# Varying a nanobody against PilT

The target is the twitching motility protein PilT from Brachybacterium.

Target sequence: MELLVDTHVLIWGMAQPDRLSTAAADAFPDSDVAVLVSAASAWELATKVRIGKLPGGESLVLDYARNLERWLARELPVSSADALLAGTLSWTHRDPFDRMLAAQALRRGCALVSSDRVFDQVGGVHRIW

Starting nanobody, numbered sequentially along the chain: EVKLVESGGGLVQPGGSLRLSCAASGFTVSDAVMGWYRQTPGKQRDLVADISSDGSTWYGDSVKGRFTISRDNTKNTVYLQMNSLKPEDTAVYYCAARRRPFSPTLYWGQGTQVTVSS

All structures and binding outcomes here come from computation, not from measurement.

1. Problem: Would S103I, in CDR3, be a step backward for this binder? Solution: Yes, predicted binding worsens, and the starting design remains the incumbent. Ser103 only grazes the target's Trp71, yet with isoleucine the binder cannot be placed reliably. So faint a contact does not explain the loss.

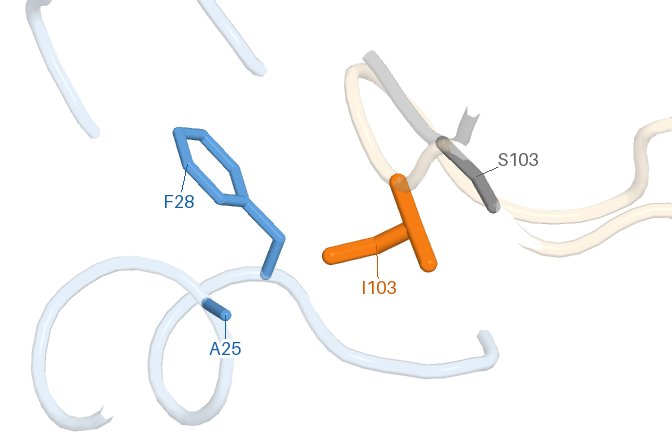
S103I near the target's Ala25 and Phe28, with the old side chain gray, the new one orange and target residues blue. Throughout, dashed lines are the polar contacts of just the one model drawn; the description keeps to bonds found in a majority of the models.

2. Problem: Would S52Y, in CDR2, likely compromise the binder's hold? Solution: Unlikely; the hold is predicted to tighten greatly, making this the incumbent. Ser52 hydrogen-bonds to the target's Arg66, whereas tyrosine lies against Arg66, Glu69 and Arg70. The binder's Asp50 loses its salt bridge to Arg66, and Ser56 its hydrogen bonds to that residue. A broad ring covering the long side chains of this helix apparently outweighs those losses.

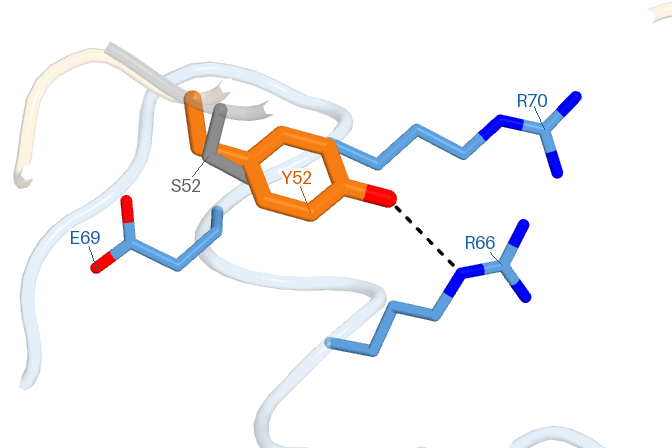
S52Y with the target's Arg66, Glu69 and Arg70.

3. Problem: What is the expected binding outcome of A32E, in CDR1? Solution: Probably much diminished binding. Ala32 brushes the target's Leu72, and the glutamate design finds no dependable pose. A longer, charged side chain may fit poorly beside that hydrophobic residue.

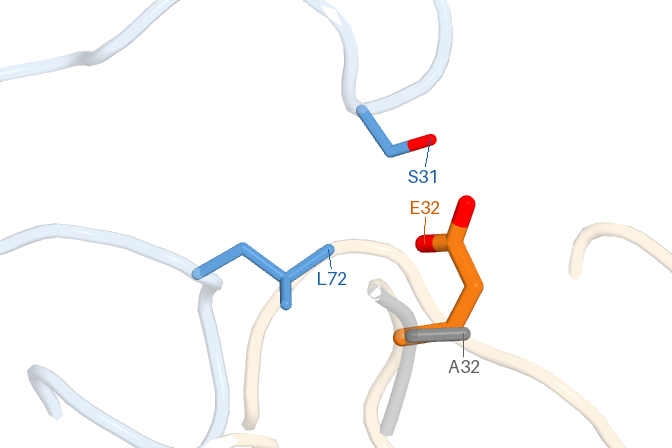
A32E laid onto the incumbent's pose, with the target's Ser31 and Leu72.

4. Problem: Would R99N, in CDR3, be a step backward? Solution: Yes, computed binding worsens sharply. Arg99 only skims the target's Ser31 and Leu72, and asparagine keeps no consistent contact. The pose shifts, taking the binder's Val33 off the target's Arg70 and Leu72, and its Tyr52 off Arg66. Arg99 may therefore help position other residues.

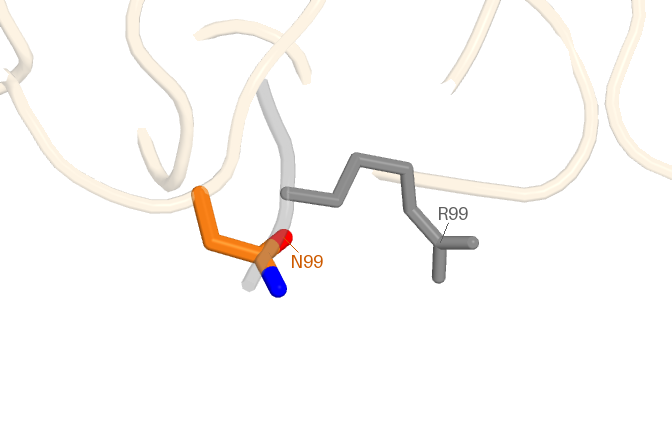
R99N, with the old binder laid onto the new pose.

5. Problem: Would Y52T together with R99L likely compromise the hold? Solution: Yes, the modelled hold loosens. Threonine keeps tyrosine's contact with the target's Glu69 but not with Arg66 or Arg70, while Leu99 makes the same light contacts as arginine. Reduced coverage of the helix is a plausible cause, though the pair cannot separate the two effects.

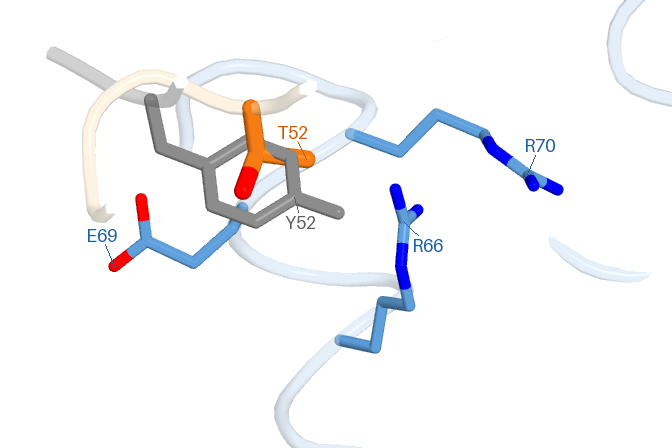
Y52T with the target's Arg66, Glu69 and Arg70.

6. Problem: What is the expected binding outcome of R98L, in CDR3? Solution: Probably far weaker binding. Arg98 hydrogen-bonds to the backbone of the target's Arg70 and rests on Trp71. Leucine removes a positive charge close to Arg70, but its side chain cannot form that bond, and no reliable pose emerges. The bond and packing seem to matter more than the repulsion.

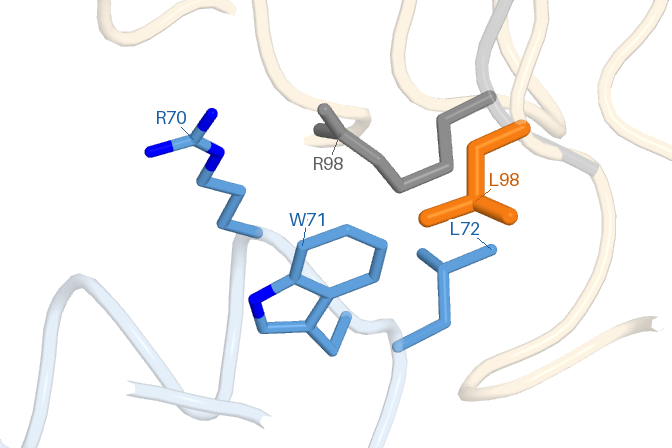
R98L with the target's Arg70, Trp71 and Leu72.

7. Problem: Would P104N, in CDR3, set this binder back? Solution: No, it is a predicted step forward and becomes the incumbent, with Tyr52 retained. Proline and asparagine both sit against the target's Pro17, so the contacts do not explain the gain. Releasing proline's backbone constraint might let the loop settle more comfortably.

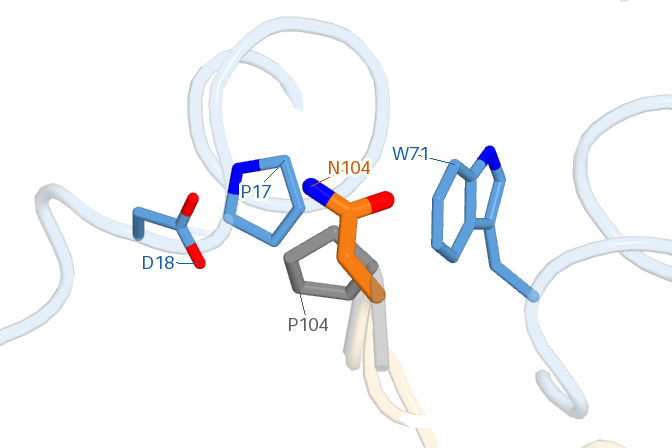
P104N with the target's Pro17, Asp18 and Trp71.

8. Problem: Would S53N, in CDR2, likely compromise the hold? Solution: Yes, a weaker hold is predicted. Serine and asparagine both make only glancing contact with the target's Glu69 and Leu72, leaving the cause unclear.

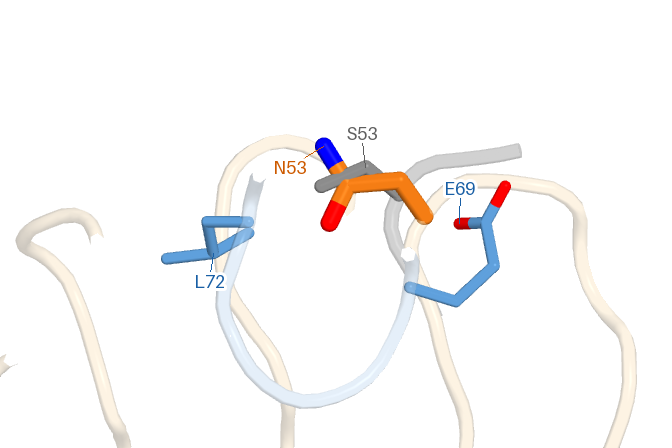
S53N with the target's Glu69 and Leu72.

9. Problem: What is the expected outcome of R98L now that the binder carries Asn104? Solution: Probably much diminished binding again. Arg98 lies against the target's Trp71 and Leu72 and still bonds to the Arg70 backbone, while leucine leaves the pose uncertain. The change at position 104 apparently does nothing to make this arginine dispensable.

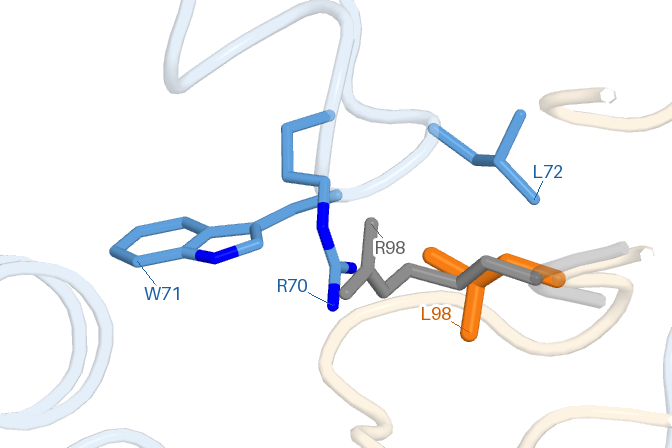
R98L beside the target's Arg70, Trp71 and Leu72.

10. Problem: Would S103F, in CDR3, be a step backward? Solution: Yes, predicted binding worsens greatly. Ser103 lightly touches the target's Pro17 and Trp71, and the phenylalanine design has no trustworthy placement. Together with the isoleucine result, this suggests that the position tolerates hydrophobic bulk poorly.

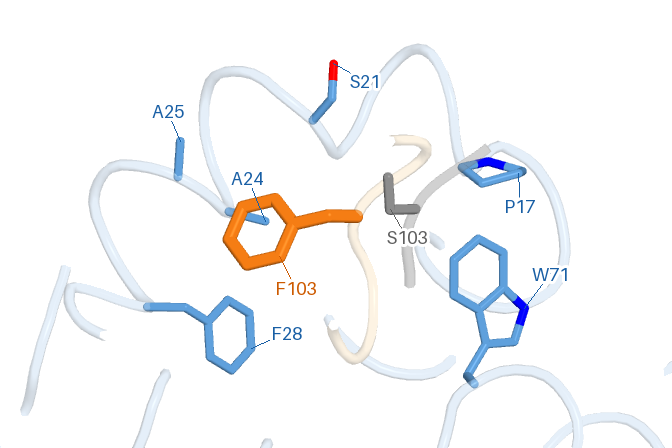
S103F with the target's Pro17, Ser21, Ala24, Ala25, Phe28 and Trp71.

11. Problem: Would S53T with D54S, both in CDR2, likely compromise the hold? Solution: Unlikely; the computed hold tightens, and both mutations join the incumbent. Asp54 puts a negative charge beside the target's Glu69, whereas Ser54 hydrogen-bonds to it, as the binder's Ser56 now does too. Thr53 merely brushes the target's Leu72. Trading repulsion for hydrogen bonds is a plausible explanation, although neither mutation is tested alone.

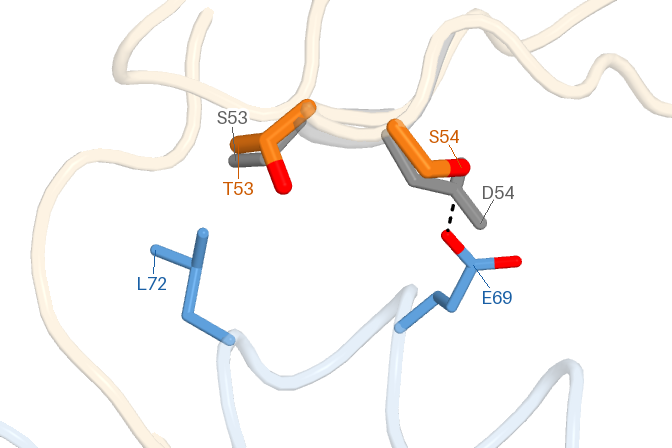
S53T and D54S with the target's Glu69 and Leu72.

12. Problem: What is the expected binding outcome of P101L with F102T, in CDR3? Solution: Probably a steep drop in binding. Pro101 rests on the target's Val35 and Leu72. Phe102 nestles among the target's Leu10, Gly13, Phe28, Val35, Trp71 and Ala73, and its backbone hydrogen-bonds to that of Trp71. The double mutant has no convincing pose. Small, polar threonine seems ill suited to this hydrophobic pocket, but losing proline may also contribute.

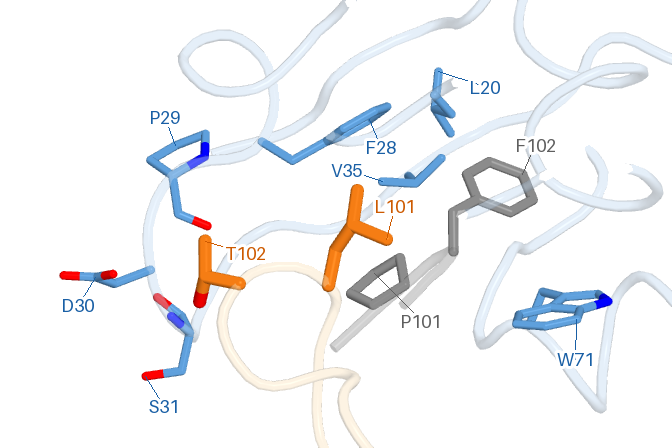
P101L and F102T laid onto the incumbent's pose, with target residues including Phe28, Val35 and Trp71.

13. Problem: Would F102I with N104Y be a step backward? Solution: Yes, modelled binding worsens severely. Ile102 keeps the backbone bond but loses the target's Leu10, Gly13 and Ala73. Tyr104 touches the target's Gly13 as well as Pro17, while the binder's Arg98 comes away from Trp71. An underfilled pocket may be responsible, though this design alone cannot assign blame.

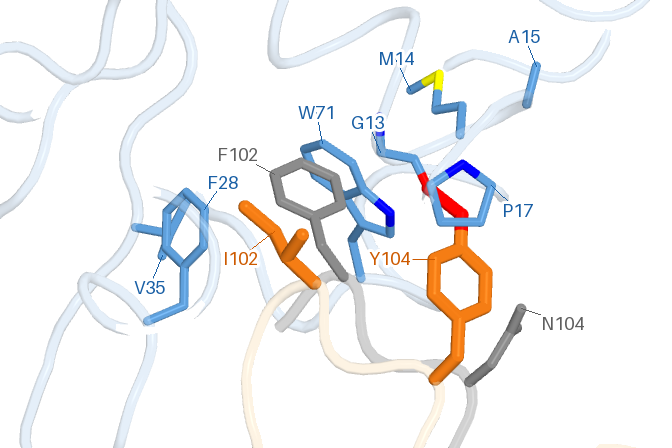
F102I and N104Y with target residues including Gly13, Pro17, Phe28, Val35 and Trp71.

14. Problem: Would W58Y, in CDR2, likely compromise the hold? Solution: Unlikely; the predicted hold stays about the same, and the incumbent keeps Trp58. Both rings lean on the target's Arg66, suggesting that either aromatic face suits the arginine.

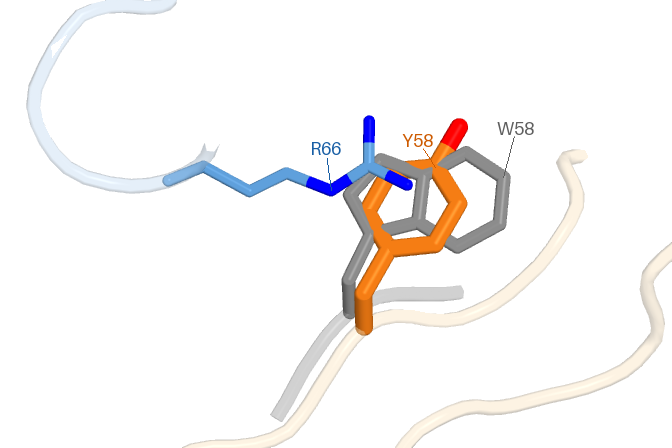
W58Y with the target's Arg66.

15. Problem: What is the expected binding outcome of F102I alone? Solution: Probably greatly diminished binding. Isoleucine retains the backbone bond and the target's Phe28, Val35 and Trp71, and adds Leu20, but again loses Leu10, Gly13 and Ala73. Being hydrophobic is apparently not enough: the pocket seems to need the reach and flat shape of phenylalanine.

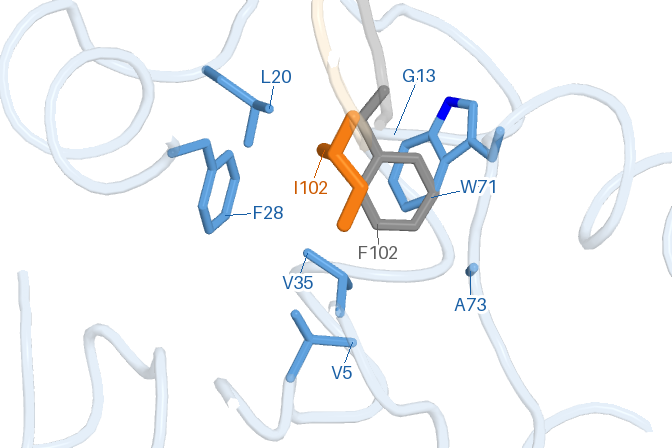
F102I with target residues including Gly13, Leu20, Phe28, Val35, Trp71 and Ala73.

16. Problem: Would Y52N, in CDR2, set this binder back? Solution: Yes, a long way in predicted binding. Tyr52 covers the target's Arg66, Glu69 and Arg70 and, in this incumbent, hydrogen-bonds to Arg66. Asparagine reaches only Glu69. The binder's Asp50 regains salt bridges to both arginines, but these appear to be a poor substitute for the ring.

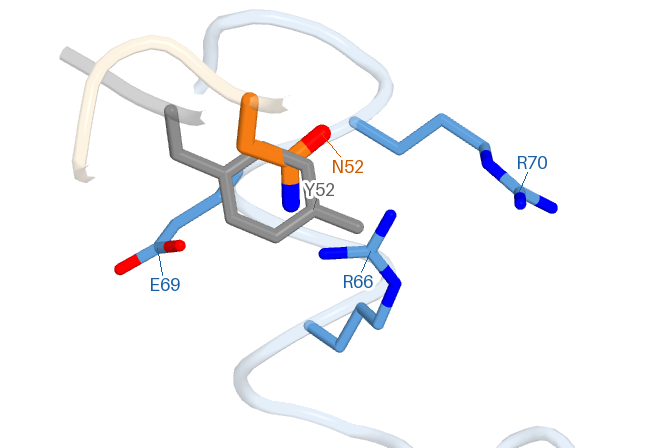
Y52N with the target's Arg66, Glu69 and Arg70.

The best design in the series carries S52Y, S53T, D54S and P104N. It is predicted to bind far better than the start, and its interface is modelled with confidence.

Final sequence: EVKLVESGGGLVQPGGSLRLSCAASGFTVSDAVMGWYRQTPGKQRDLVADIYTSGSTWYGDSVKGRFTISRDNTKNTVYLQMNSLKPEDTAVYYCAARRRPFSNTLYWGQGTQVTVSS

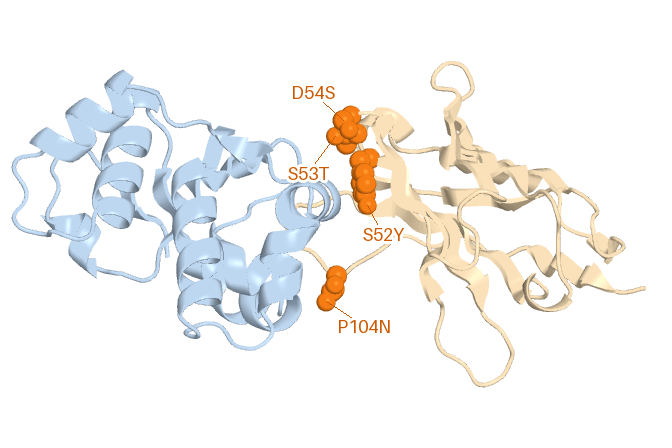
The final complex, with the target pale blue, the binder pale orange and the side chains that differ from the start as orange spheres.

The predictions favor a binder that fills the target's hydrophobic pocket with CDR3 and covers its charged helix with CDR2. In CDR3, that means phenylalanine at 102, flanked by Pro101, and arginine at 98 to reach the backbone of the target's Arg70. Asparagine is preferred to proline at 104. The binder's Arg100 forms a salt bridge with the target's Asp30, and its Val33 meets Arg70 and Leu72, though neither position is varied.

In CDR2, the predictions favor tyrosine at 52, either tryptophan or tyrosine at 58, and small, neutral hydrogen-bond donors at 54 and 56 facing the target's Glu69, with Ser54 tested only alongside Thr53. They argue against smaller side chains at 52 or 102, leucine at 98, and probably a negative charge at 54. Lightly touching positions also need care: glutamate at 32, asparagine at 53 or 99, and bulky hydrophobic residues at 103 all weaken predicted binding.